Side-chain replacements in a nanobody designed against a HigA antidote protein

The target was a bacterial addiction module antidote protein of the HigA family, or possibly one domain of it.

Target sequence: MEKLRNITPGEILLEEFLIPLEISQYRLSKDLEIPQTRVSEIIKGNRRISADTAVRLSAYFGNSAKFWLGLQDDYDIENEMSEKSNEVKRIIRIRKVKEKIKTANDEIF

Starting nanobody, numbered sequentially rather than by an antibody scheme: QLQLVESGGGLVQAGGSMRLSCAASRNIGIFYIGWHRQAPGKQRELVAKILFSNALYLDSVKGRFTISRDNTKNTVYLQMNSLKVEDTAVYYCAAIDISSGSDYWGQGTQVTVSS

Backbone model:
Amino acid sequence: MEKLRNITPGEILLEEFLIPLEISQYRLSKDLEIPQTRVSEIIKGNRRISADTAVRLSAYFGNSAKFWLGLQDDYDIENEMSEKSNEVKRIIRIRKVKEKIKTANDEIF
Amino acid sequence: QLQLVESGGGLVQAGGSMRLSCAASRNIGIFYIGWHRQAPGKQRELVAKILFSNALYLDSVKGRFTISRDNTKNTVYLQMNSLKVEDTAVYYCAAIDISSGSDYWGQGTQVTVSS
């Protein structure tokens, strides 16, 4: 089945923040007080945005840390859903069978 | 809290063009917005998505479809050119609040491409 690739958090950082604001990766690393390699690895999609990095980015750009973590979570979840689609379908089937036998599902079920 | 309403669907000849609109009830600047489609008897598939100006497309629609948005109107568009019979489907607009993970869906609009 044909499928879209996922936008990485690094693509958003580079293309929607750094390039339009004319901020180099070097300048960002200095202003965030983190290693330049952390910035470059995030941009390349080789490193996750940690909570530490998300807080520093949010302070620098004036947006929320949850935005940066949310980009990372969305990317990670979509990759897992694509990779494990059969496993997820089996788990959903098991739960639906149990719901049919017992009471309606709440936040746990 | 977010409502999405699709419009612009209908009947079009193969090779023709059509523009779908997705009107949001409030600002969508920080949402992932996607267009999905579902043909009869088939699974729903994501065909295009956009965050800010970054847009991605399914390979089969790349070069023919363009997703865009107008933040002043809280509206996302799907411009569909060079339409094929296999593009026939109900098209749905969906939005994901990145910070919360909540998703929102429109009711869908029918697109029918005749040969």

All the structures and binding outcomes described here came from a model, and none was measured in an experiment.

The first mutant changed isoleucine 96 to arginine in the nanobody's CDR3 loop, and it was a better predicted binder than the starting design. Ile96 had only grazed the target's Asp74, whereas Arg96 formed salt bridges with both Asp74 and Glu78. A long, positively charged side chain probably suited this acidic patch better than a short hydrocarbon did. This mutant became the parent sequence.

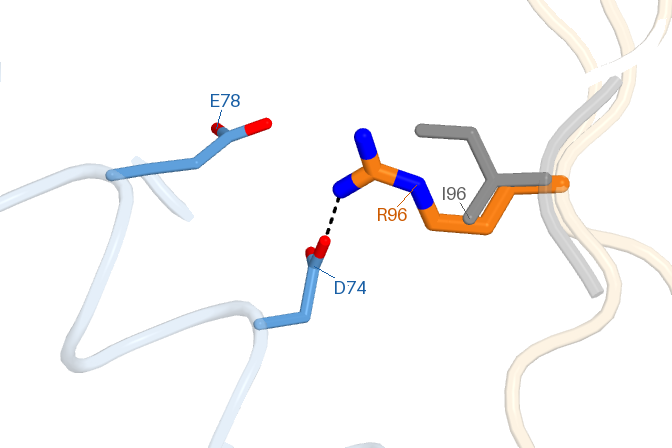
Isoleucine 96 to arginine, with the old side chain in gray, the new one in orange and the target's Asp74 and Glu78 in blue. Only one of the repeated predictions is pictured each time, with dashes for its possible hydrogen bonds; only those that persist from model to model count as bonds in the text.

Changing leucine 56 to aspartate in CDR2 brought a large predicted loss. Leu56 had rested against the target's Arg5 and Ile7. The mutant could not be placed reliably on the target, so its contacts are unknown, but putting a charge beside the nonpolar Ile7 may have been costly. Leu56 stayed.

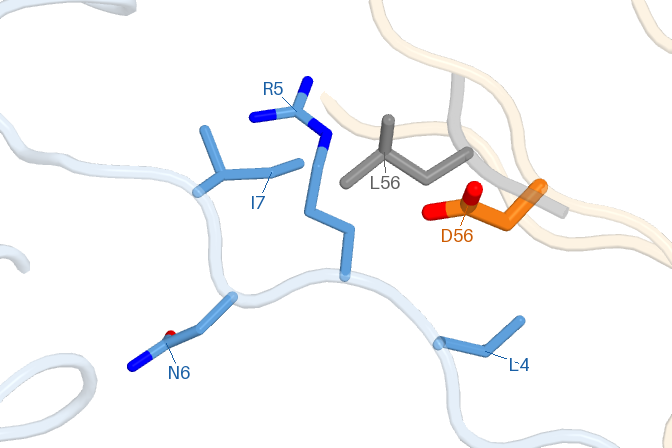
Leucine 56 to aspartate, with the target's Leu4, Arg5, Asn6 and Ile7.

The replacement of isoleucine 30 to glutamate, in CDR1, ranked far higher than the parent sequence. Ile30 had made no consistent contact, while Glu30 hydrogen-bonded to the target's Asn63 and lay against Phe67. Elsewhere, the binder's Lys49 and Arg96 picked up contacts with the target's Phe109, and its Ser99 gained a hydrogen bond to the target's Ser64. The benefit may have come both from giving an idle position a polar partner and from a closer fit overall. Glu30 was carried forward with Arg96.

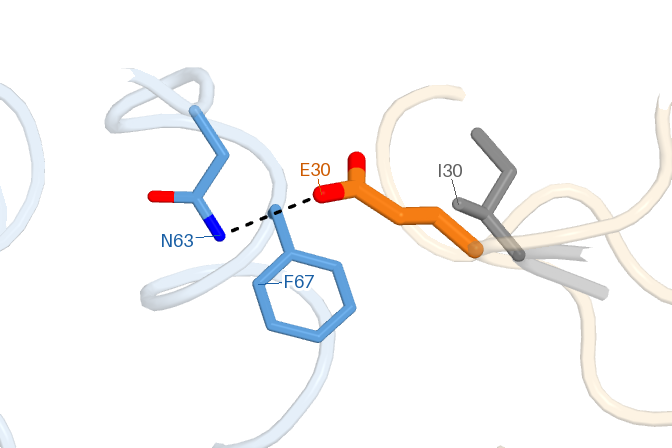
Isoleucine 30 to glutamate, with the target's Asn63 and Phe67.

Also in CDR1, tyrosine 32 to tryptophan gave a predicted gain. Tyr32 had sat against the target's Asp74 and Phe109, and Trp32 sat against Ile7 and Phe109, a nonpolar pair that plausibly suited its broader ring system. The binder's Asn54 also gained a hydrogen bond to the target's Glu16, although binder residues Lys49, Phe52 and Asp59 lost packing against the target's Ile7, Ile12 and Glu2, respectively. Trp32 joined the parent sequence.

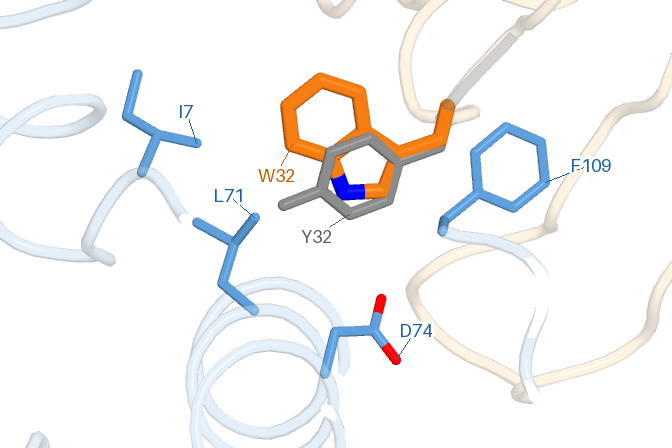
Tyrosine 32 to tryptophan, with the target's Ile7, Leu71, Asp74 and Phe109.

The CDR2 mutant leucine 56 to isoleucine ranked about level with the parent sequence. Leu56 had touched the target's Ile7, and Ile56 reached Leu4 and Arg5 as well. Set beside the aspartate result, this suggested that nonpolar character mattered more here than the exact branching. The replacement was not kept.

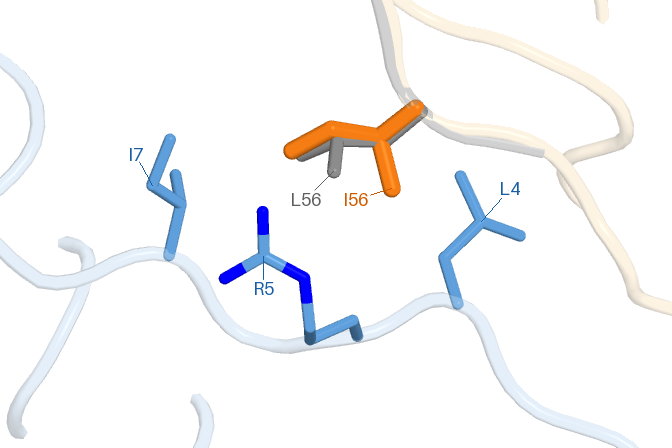
Leucine 56 to isoleucine, with the target's Leu4, Arg5 and Ile7.

With tryptophan 32 to asparagine, the nanobody was a poorer predicted binder. Asn32 held no stable contact where the tryptophan had met the target's Ile7 and Phe109, presumably because a small amide could not span the gap. The binder's Asn54 also lost a hydrogen bond to the target's Glu16. New packing by the binder's Phe52 and Arg96, against the target's Ile12 and Asp74 respectively, apparently did not compensate, and Trp32 remained.

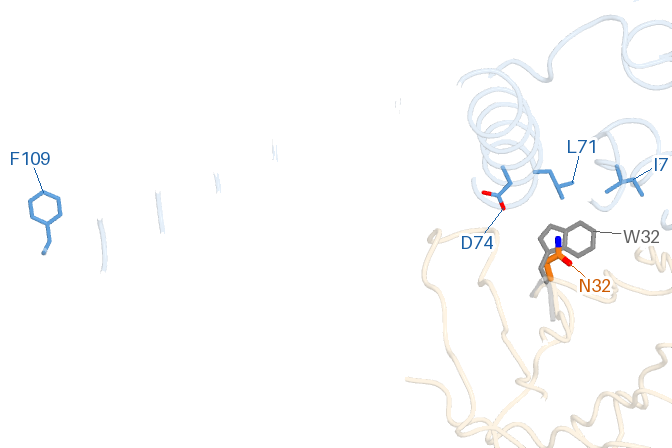
Tryptophan 32 to asparagine, with the target's Ile7, Leu71, Asp74 and Phe109.

Leucine 58 to tyrosine, in CDR2, was inferior by the score. Both side chains lay along Glu2, Lys3 and Leu4 near the target's N-terminus, and the binder's Lys49 even gained a salt bridge to the target's Glu78. The contacts therefore did not explain the loss, though a rigid ring may have fitted less comfortably than leucine. Leu58 was retained.

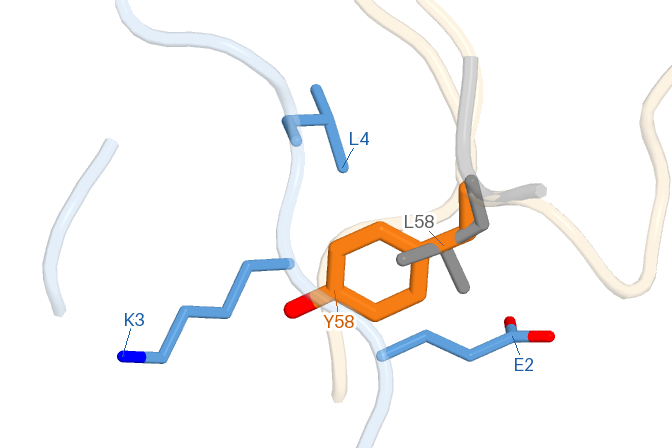
Leucine 58 to tyrosine, with the target's Glu2, Lys3 and Leu4.

Shortening isoleucine 28 to valine in CDR1 left predicted binding essentially unchanged. Neither residue made lasting contact with the target, so the missing carbon probably had little to do at the interface. The parent sequence kept Ile28.

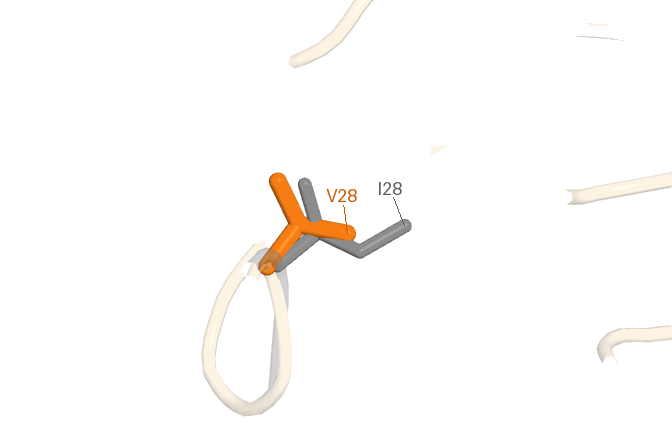
Isoleucine 28 to valine, with no target residue near enough to be drawn.

In CDR3, isoleucine 98 to arginine made a far poorer predicted binder. Ile98 had nestled against Phe67, Gly70 and Leu71 on a target helix. Arg98 still touched these and added a salt bridge to Asp74, but the neighbouring binder residue Ser99 lost its contact with the target's Lys66 and its hydrogen bond to the Phe67 backbone. The likely reading is that a salt bridge could not repay the cost of laying a charged group across a nonpolar surface and disturbing the loop. Ile98 stayed in place.

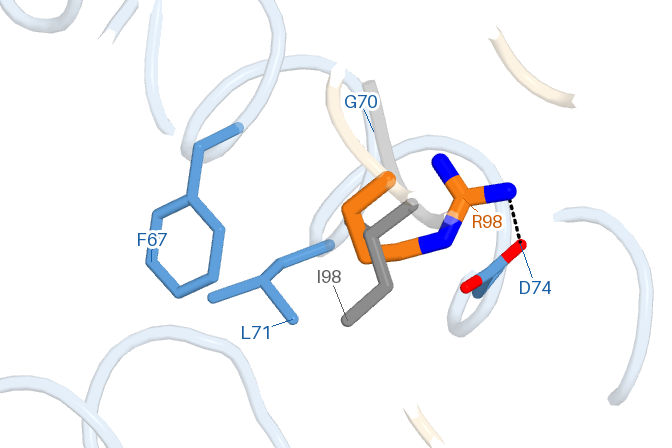
Isoleucine 98 to arginine, with the target's Phe67, Gly70, Leu71 and Asp74.

The mutant carrying leucine 58 to alanine ranked lower than the parent sequence. Where leucine had covered the target's Glu2, Lys3 and Leu4, alanine only brushed Leu4, and the binder's Asp59 lost its backbone hydrogen bond to the target's Glu2. The salt bridge from the binder's Lys49 to the target's Glu78 appeared again. With both alanine and tyrosine falling short, the site seemed to prefer a medium-sized aliphatic side chain, and leucine was kept.

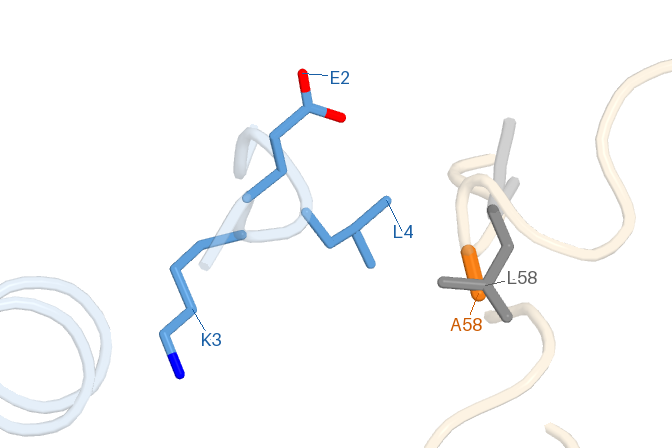
Leucine 58 to alanine, with the target's Glu2, Lys3 and Leu4.

Asparagine 54 to aspartate, in CDR2, was far inferior by the score. Asn54 had touched the target's Ile7 and Ile12 and hydrogen-bonded to Glu15 and Glu16. The model found no dependable arrangement for the mutant complex. Aspartate has nearly the shape of asparagine, but it swaps a hydrogen-bond donor for a negative charge, which the target's glutamates would be expected to repel. The replacement was dropped.

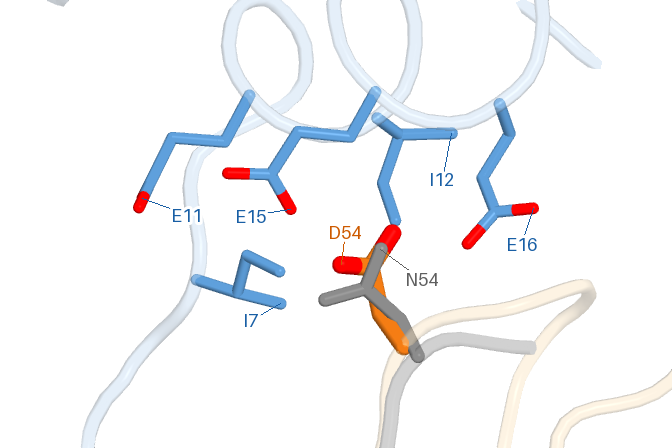
Asparagine 54 to aspartate, laid onto the pose of the parent sequence, with the target's Ile7, Glu11, Ile12, Glu15 and Glu16.

Changing tryptophan 32 to isoleucine produced a predicted loss. Ile32 gave up the contacts with the target's Ile7 and Phe109 and scarcely reached Asp74. As in the asparagine mutant, the binder's Phe52 regained the target's Ile12, while its Asn54 lost a hydrogen bond to the target's Glu16. Being nonpolar was apparently not enough at this position without the reach of a large ring. Trp32 was retained.

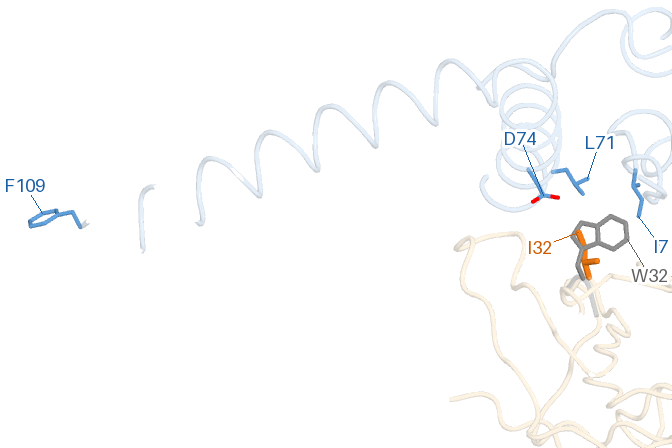
Tryptophan 32 to isoleucine, with the target's Ile7, Leu71, Asp74 and Phe109.

Tyrosine 57 to phenylalanine, in CDR2, gave neither a predicted gain nor a loss. Each ring made only glancing contact with the target's Leu4, which suggested that the hydroxyl group contributed little to the interface. Tyr57 stayed.

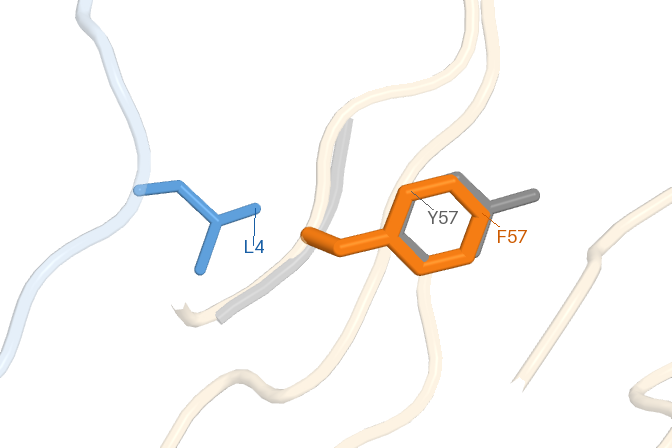
Tyrosine 57 to phenylalanine, with the target's Leu4.

In the same loop, serine 53 to threonine was comparable by the score. Both residues hydrogen-bonded to the target's Glu16 through backbone and side chain. Threonine preserves the hydroxyl group, and its extra methyl seemed to be tolerated without adding anything. The parent sequence kept serine.

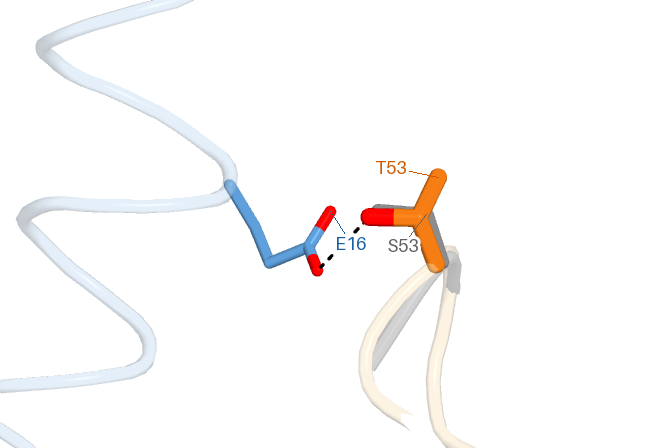
Serine 53 to threonine, with the target's Glu16.

The asparagine 54 to lysine mutant ranked alongside the parent sequence. Lys54 kept the contacts with the target's Ile7 and Ile12 and the backbone hydrogen bond to Glu16. It traded asparagine's side-chain hydrogen bonds for a salt bridge to Glu15, but also came near the target's positively charged Arg5, and these effects may have cancelled. Unlike aspartate, both asparagine and lysine can donate hydrogen bonds to glutamate, which could be why both fitted. Asn54 remained.

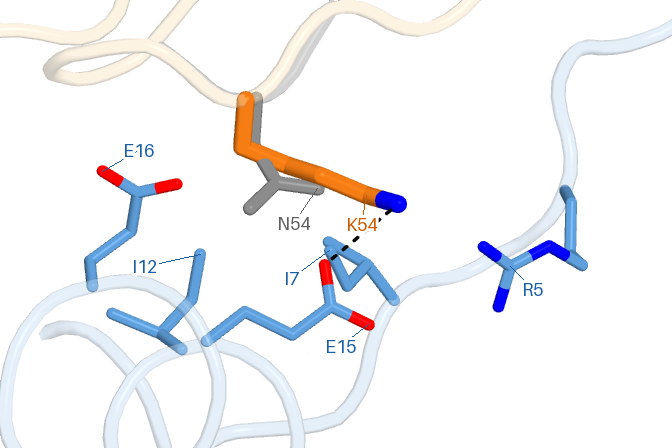
Asparagine 54 to lysine, with the target's Arg5, Ile7, Ile12, Glu15 and Glu16.

Changing serine 99 to asparagine in CDR3 made an about equally good predicted binder. The hydrogen bonds to the target's Ser64 and the backbone of Phe67 survived, while packing shifted from Lys66 to Phe67. The binder's framework residue Leu46 also met the target's Phe109. Either small polar side chain seemed able to do the job, and Ser99 was left as it was.

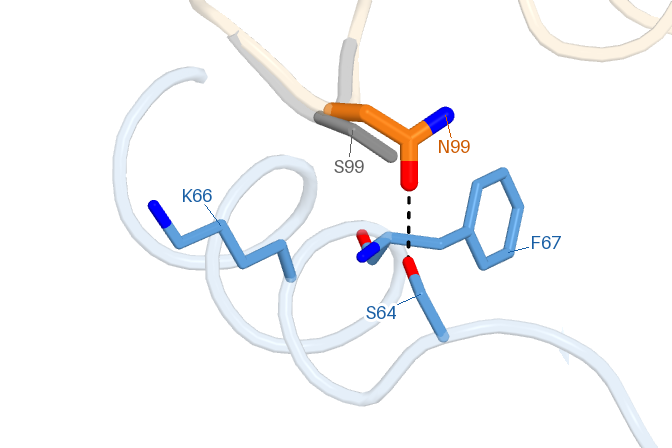
Serine 99 to asparagine, with the target's Ser64, Lys66 and Phe67.

Enlarging tyrosine 57 to tryptophan hardly moved the ranking. Even this bigger ring only skimmed the target's Leu4, as tyrosine had, so the side chain probably lay outside the main contact surface. The replacement was not carried forward.

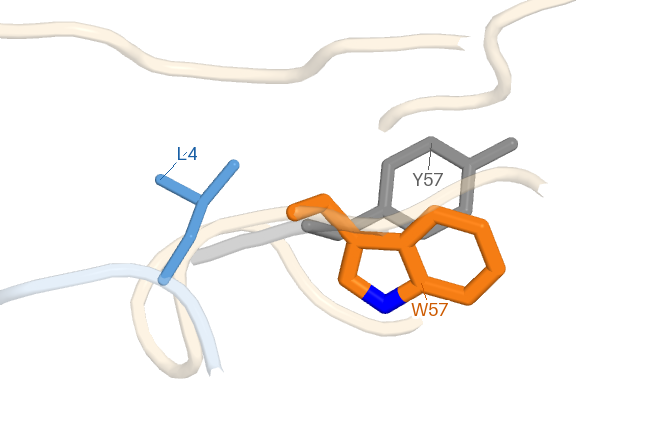
Tyrosine 57 to tryptophan, with the target's Leu4.

Arginine 96 to histidine was on a par with the parent sequence by the score. In that sequence, Arg96 formed a salt bridge with the target's Asp74 and leaned on Phe109. His96 instead hydrogen-bonded to Asp74 and packed against it, and the binder's Trp32 gained contact with the target's Ile12. A polar partner for Asp74, which the original isoleucine could not supply, may thus have mattered more than a full positive charge. Arg96 was kept.

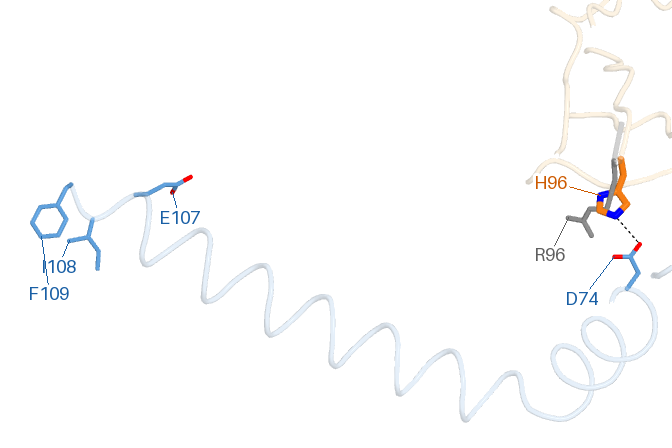
Arginine 96 to histidine, with the target's Asp74, Glu107, Ile108 and Phe109.

The best design overall combined isoleucine 30 to glutamate, tyrosine 32 to tryptophan and isoleucine 96 to arginine. It ranked far higher than the starting nanobody, and its interface was predicted with confidence.

Final sequence: QLQLVESGGGLVQAGGSMRLSCAASRNIGEFWIGWHRQAPGKQRELVAKILFSNALYLDSVKGRFTISRDNTKNTVYLQMNSLKVEDTAVYYCAARDISSGSDYWGQGTQVTVSS

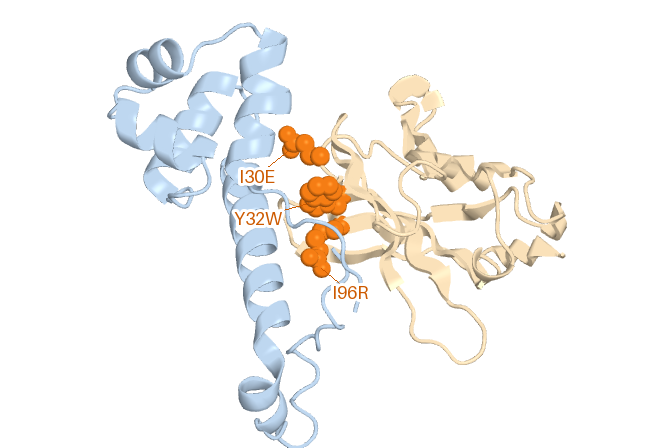
The whole final complex, with the target in pale blue, the binder in pale orange and the side chains that differ from the start as orange spheres.

Against this target, the predictions favored a binder that covered the nonpolar patches with side chains of the right size. Tryptophan at binder position 32 reached the target's Ile7 and Phe109 and outranked tyrosine, isoleucine and asparagine. Isoleucine at 98 suited the target's helical surface at Phe67, Gly70 and Leu71. Along the target's N-terminal stretch, the preference was for leucine or isoleucine at 56 and leucine at 58. The binder's Phe52 and its framework residues His36, Leu46 and Trp105 also lay in the modelled interface, but were never varied.

Around those patches, the predictions favored well-matched polar partners: glutamate at 30 for the target's Asn63, arginine or histidine at 96 for its Asp74, serine or threonine at 53 for its Glu16, asparagine or lysine at 54 for its Glu15 and Glu16, and serine or asparagine at 99 for its Ser64. Binder positions 28 and 57 were indifferent to the conservative replacements tried.

The choices to avoid, by these predictions, were above all misplaced charges in the binder: aspartate at 54 facing the target's glutamates, aspartate at 56 beside its Ile7, and arginine at 98 on its nonpolar helix face, even with a salt bridge on offer.